Client: The target is the ribosome association toxin PasT (RatA) from Rhodococcus, possibly just one domain of it: MPVMIIEREIEHAHAHEVYERIADVESYPTVAASILQVQVTDRDGDRCTSHWDVAFRGGILRWVESDEFDRVNLRSTFEQVDGDLAAFRGSWSVQDLEPGVRITFTAEFDLGMPSLAAMLDPVAERALRANITELIDAFSSEQPSAGRLVAADSTGKGQ

The starting design is an 83-residue minibinder: NEEEVREFIKFIKRLLKTATGEDKAKLEELLNIAEEYLNNGGTPNAEVITDPDFLEEFFVLLVRAQREYRRRERRRRRRRRAR

Folding the sequences together gives this model.
Amino acid sequence: MPVMIIEREIEHAHAHEVYERIADVESYPTVAASILQVQVTDRDGDRCTSHWDVAFRGGILRWVESDEFDRVNLRSTFEQVDGDLAAFRGSWSVQDLEPGVRITFTAEFDLGMPSLAAMLDPVAERALRANITELIDAFSSEQPSAGRLVAADSTGKGQ
Amino acid sequence: NEEEVREFIKFIKRLLKTATGEDKAKLEELLNIAEEYLNNGGTPNAEVITDPDFLEEFFVLLVRAQREYRRRERRRRRRRRAR
């Protein structure tokens, strides 16, 4: 089962603000064209169930997942409970870099077609990476406050 | 490689047993390309079957068809147990 990791550093961002964007899953369709619909159908404290329609080049993937949010540690996890793939689970985390933040996304999936994994896993991995990159780009392009020039002026940290 | 494409062909043929309409037509197209790959020794025209850009066009079809195949298998097993 492939494991994918995506990391991005954002120079002019605040960790809690970025985390709240990540946790607000129902807003994803407004910031990422690949995500057509997200609907939370149950919410109980730090956990929810959400339903996802995500555009793919040849159609729409659909699933239902269980989400858990940890606002103290700025982490969240998700796991598919029903959907098009055999398994799909992952996590988000946000780390304060002072200045800026690091977003880390980790996921693993099982297509349910083990004899085709070598051929199809790269296809799935590339598509997931593109979708997550679109989300991360959206989170990076919203300026949470104008007062972060010190972070943007930091000495030579690249992204 | 040829072994992966042979497995792909077996998989598509299995899905074709239950596919209908536009899904069936797309699976037949994919099958023809995969068989051409094996018949022509991986010529440039047929090598598209191993290209992730090309396979992405059919990814949702394959996932959906596999889910439907699993659903049909569960119904068949329930009927056997009920006897």

Where do they meet?

Consultant: The target presents a helical stretch from Ser115 to Ala127, strand residues including Phe56 and Leu61, and loops carrying Arg57, Asp84 and Met113. The binder faces these mainly with helix 4, supported by helix 1. None of these binders has been made or assayed, so all structures and outcomes are predictions.

Client: The opening round is D53N. The binder's Asp53 forms a salt bridge with the target's Arg126. What happens?

Consultant: It scores level with the start, which remains the current lead. Asn53 hydrogen-bonds to Arg126 instead, so the charge seems dispensable.

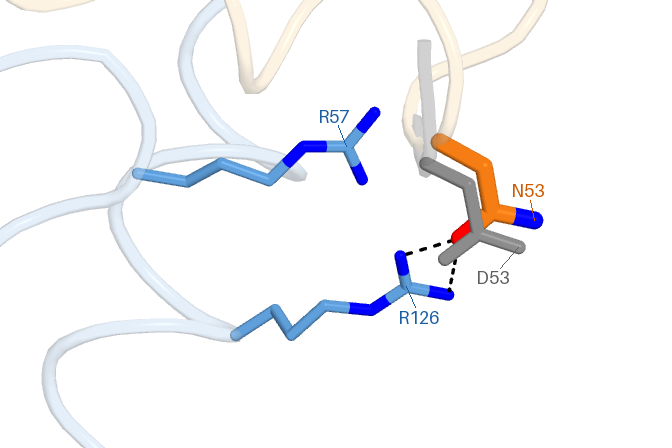
D53N is shown near the target's Arg57 and Arg126, with the old side chain gray, the new one orange and target residues blue. In every panel, a dashed line is a polar contact in that particular model; the description keeps to bonds found in a majority of the models.

Client: What about F59R with V63D? In helix 4, Phe59 rests against the target's Phe56, Leu61, Leu111, Val123 and Ala124, and Val63 against its Asp84 and Leu85.

Consultant: The pair scores far below the current lead, with no reliable binding pose. Burying arginine in a hydrophobic pocket and placing aspartate beside Asp84 could both be costly.

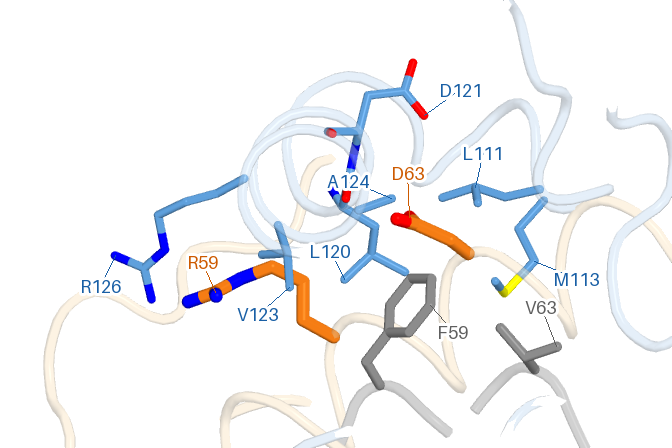
F59R and V63D are overlaid on the earlier pose, near target residues including Leu111, Leu120 and Val123.

Client: And F59W, in that same pocket?

Consultant: It scores above the start and becomes the current lead. Trp59 keeps phenylalanine's partners and also reaches the target's Ala127. The larger ring probably fills the pocket more completely.

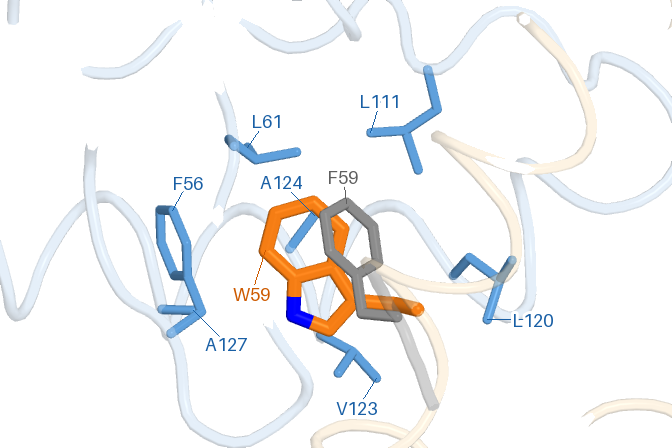
F59W is shown among target residues including Phe56, Leu61, Val123 and Ala127.

Client: Next come E7A, A34L and N40S. Glu7, in helix 1, leans on the target's Ser115, while the helix 2 residues have no lasting target contact.

Consultant: The prediction hardly moves, and none is kept. None of the new residues steadily touches the target, suggesting that the Ser115 contact contributes little here.

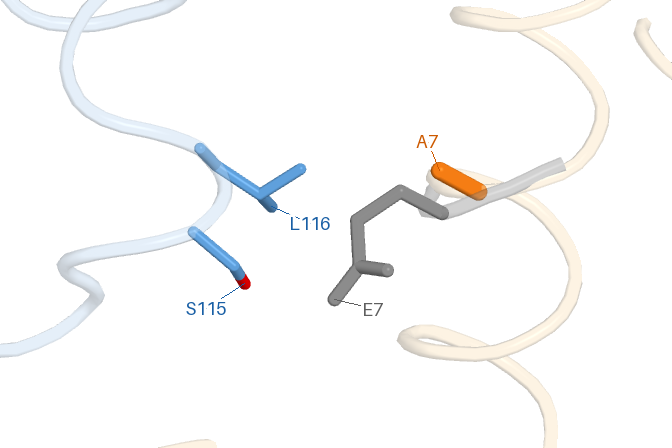
E7A is shown beside the target's Ser115 and Leu116.

Client: How does E56W fare? The binder's Glu56 lies against the target's Arg57 and Val123, and forms salt bridges with Arg57 and Arg126.

Consultant: It is expected to hurt badly, and no dependable pose emerges. Tryptophan cannot form those salt bridges and may be too bulky here.

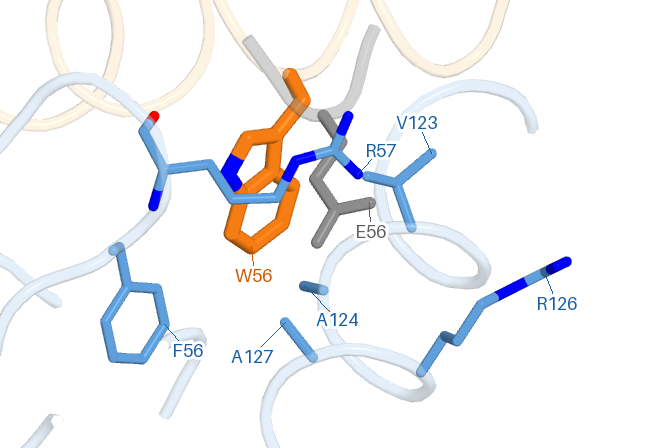
E56W is shown near target residues including Phe56, Arg57 and Arg126.

Client: Take E4Q with E57N. The binder's Glu4 grazes the target's Met119, and its Glu57 packs and pairs with the target's Arg57.

Consultant: Together they are expected to help, giving a new current lead. Gln4 brushes Ala118 and Met119, and Asn57 stays against Arg57 without the salt bridge. Backbone hydrogen bonds appear between the binder's Pro52 and Arg126, and its Asp53 and Arg57. Helix 4 may sit better, though neither replacement can be credited alone.

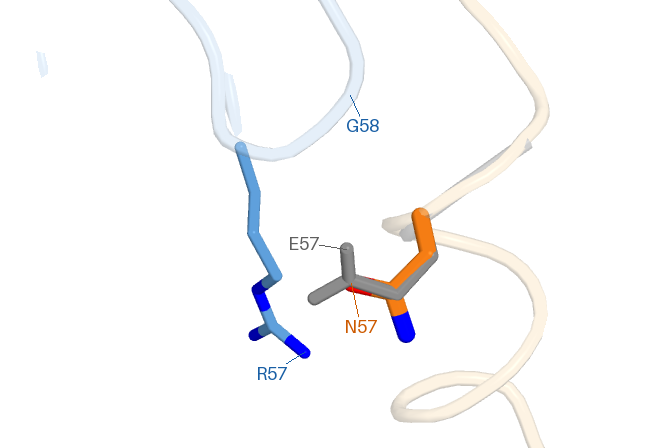
E57N is shown beside the target's Arg57 and Gly58.

Client: Now F11Q, L61V and Q66N. Phe11 touches the target's Met113 and Leu116, and the binder's Leu61 has no steady partner. Gln66 contacts Met113 and hydrogen-bonds to the target's Gly112 backbone.

Consultant: This trio scores above the current lead and takes its place. Gln11 retains only Leu116, Val61 skims the target's Gly58, and Asn66 preserves both of glutamine's interactions. The binder also gains hydrogen bonds from Glu7 to Ser115 and from Lys26 to the Gly58 backbone. Those may explain the gain, but the responsible replacement is unclear.

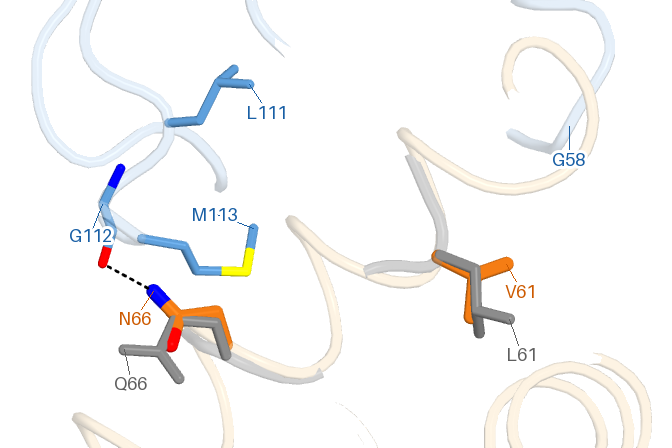
Q66N and L61V are shown with the target's Gly58, Leu111, Gly112 and Met113.

Client: What of N40S, P52E and R64K? Asn40 is off the interface. In helix 4, Pro52 just reaches the target's Val123, and Arg64 rests on its Asp84.

Consultant: The variant scores far below the current lead and cannot be placed with confidence. N40S appeared harmless in its earlier combination, so suspicion falls on the other replacements.

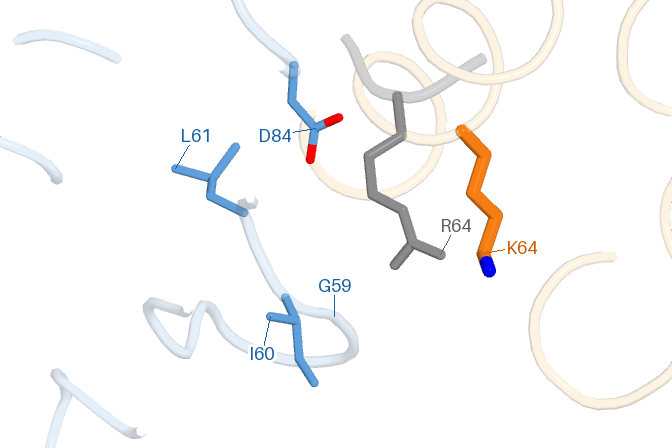
R64K is shown near the target's Gly59, Ile60, Leu61 and Asp84.

Client: And E3D? The binder's Glu3 has no regular contact with the target.

Consultant: It scores about even and is not adopted. Asp3 also stays clear of the target, with the same charge.

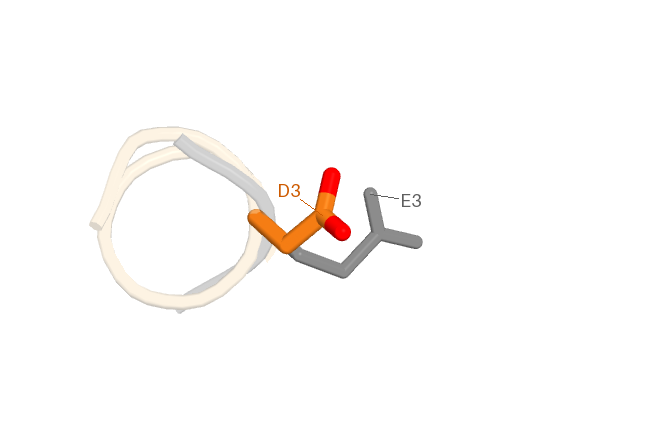
E3D is shown with no target residue close enough to draw.

Client: This round combines E7A, E56A and N57S. Glu7 hydrogen-bonds to the target's Ser115, while Glu56 and Asn57 flank its Arg57, Glu56 through a salt bridge.

Consultant: That set is expected to hurt. Ala56 still touches Arg57, but Ala7 and Ser57 make only glancing contacts. Losing both the hydrogen bond and the salt bridge is a plausible cause.

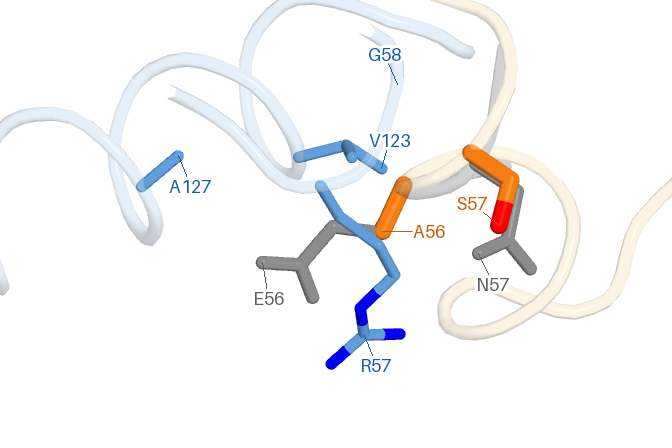
E56A and N57S are shown with the target's Arg57, Gly58, Val123 and Ala127.

Client: Consider R14V, P52D and L55F. Arg14 grazes the target's Met113 and Pro52 its Val123. Leu55, in helix 4, sits against Met119, Leu120 and Val123.

Consultant: They score below the current lead. Val14 loses touch, yet Asp52 gains a salt bridge with Arg126 and Phe55 keeps leucine's partners. The contacts don't explain the drop, although the ring could fit less comfortably.

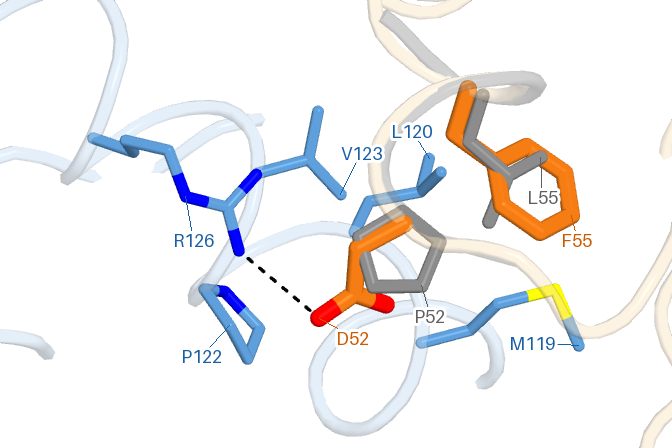
L55F and P52D are shown near target residues including Met119, Leu120, Val123 and Arg126.

Client: How about N32A with P52E? The binder's Asn32 makes no steady contact, and Pro52 has only that light touch on Val123.

Consultant: No real change is predicted, so the current lead stands. Glu52 settles against Val123 and makes a backbone hydrogen bond with Arg126. Its tolerance here points toward R64K in the earlier collapse, though that replacement is never seen alone.

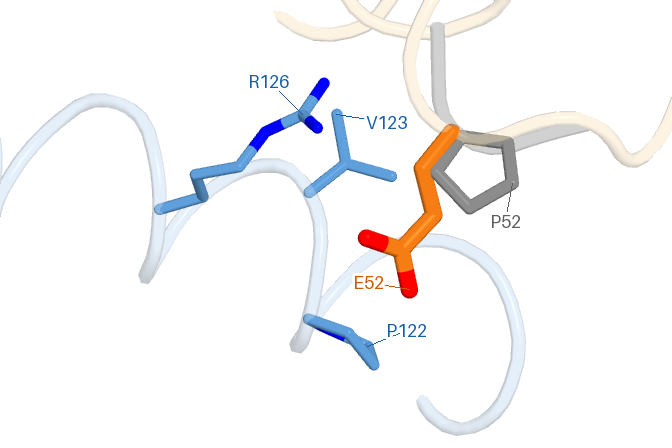
P52E is shown beside the target's Pro122, Val123 and Arg126.

Client: What does L62E do? Leu62, in helix 4, nestles against the target's Met113 and Leu120.

Consultant: It scores far below the current lead. Glu62 keeps Met113 but loses Leu120. The binder's Trp59 also slips from Ala127, and the hydrogen bonds from Lys26 and Asp53 disappear. A carboxylate on this greasy patch probably unsettles the wider interface.

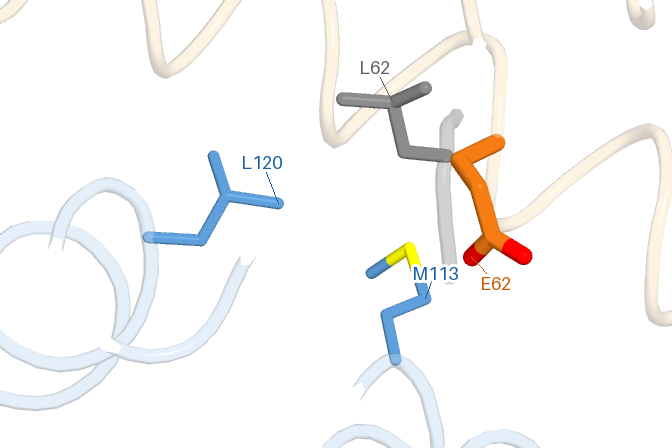
L62E is shown with the target's Met113 and Leu120.

Client: Then E2L with P52E? The binder's Glu2 has no stable target partner, and Pro52 again skims Val123.

Consultant: The result is essentially a tie, and neither is retained. Leu2 finds no partner, Glu52 lies against Val123, and Lys26 loses its hydrogen bond to Gly58. That bond may therefore matter little by itself.

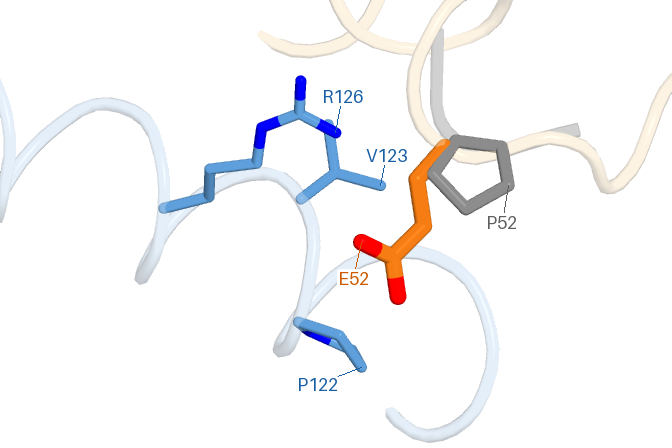
P52E is shown near the target's Pro122, Val123 and Arg126.

Client: And W59V with V60N? Trp59 occupies the hydrophobic pocket, and Val60 covers the target's Phe56, Gly58, Gly59 and Leu61.

Consultant: These replacements are expected to hurt. Val59 reaches only Phe56 and Val123, and Asn60 only Gly59 and Leu61. An underfilled pocket with a more polar neighbour is the likely reason, though their shares are unknown.

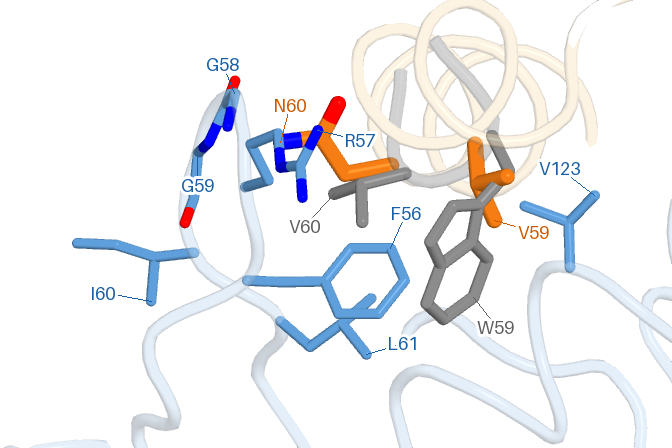
W59V and V60N are shown among target residues including Phe56, Gly59, Leu61 and Val123.

Client: Which design comes out best overall?

Consultant: The current lead, carrying E4Q, F11Q, E57N, F59W, L61V and Q66N. It scores far above the start, with a confidently predicted interface. Its sequence is: NEEQVREFIKQIKRLLKTATGEDKAKLEELLNIAEEYLNNGGTPNAEVITDPDFLENFWVVLVRANREYRRRERRRRRRRRAR

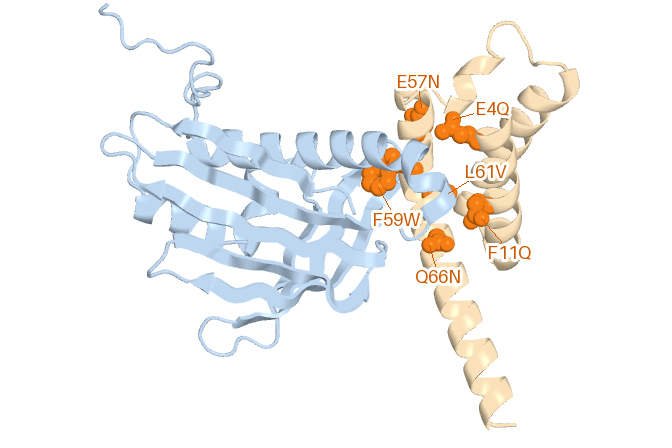
The final complex shows the target in pale blue, the binder in pale orange and the changed side chains as orange spheres.

Client: So what does this target want from a binder?

Consultant: The predictions favor a hydrophobic face on helix 4. Binder position 59 suits a large aromatic, with tryptophan preferred to phenylalanine, and 62 suits leucine against the target's Met113 and Leu120. Leu55, Val60, Val63 and helix 1's Phe8 complete that surface, though their separate contributions are unresolved.

Around it, the best model uses polar side chains: Glu56 pairs with the target's Arg57, Asn66 bonds to the Gly112 backbone, and Glu7 to Ser115. The binder's Arg64 and Arg67 meet the acidic patch at Asp82 and Asp84.

The predictions argue against charge in the hydrophobic face and tryptophan at 56. Less certainly, they discourage shrinking position 59 or replacing Arg64. Extra salt bridges do not reliably help, and replacements away from the interface offer little.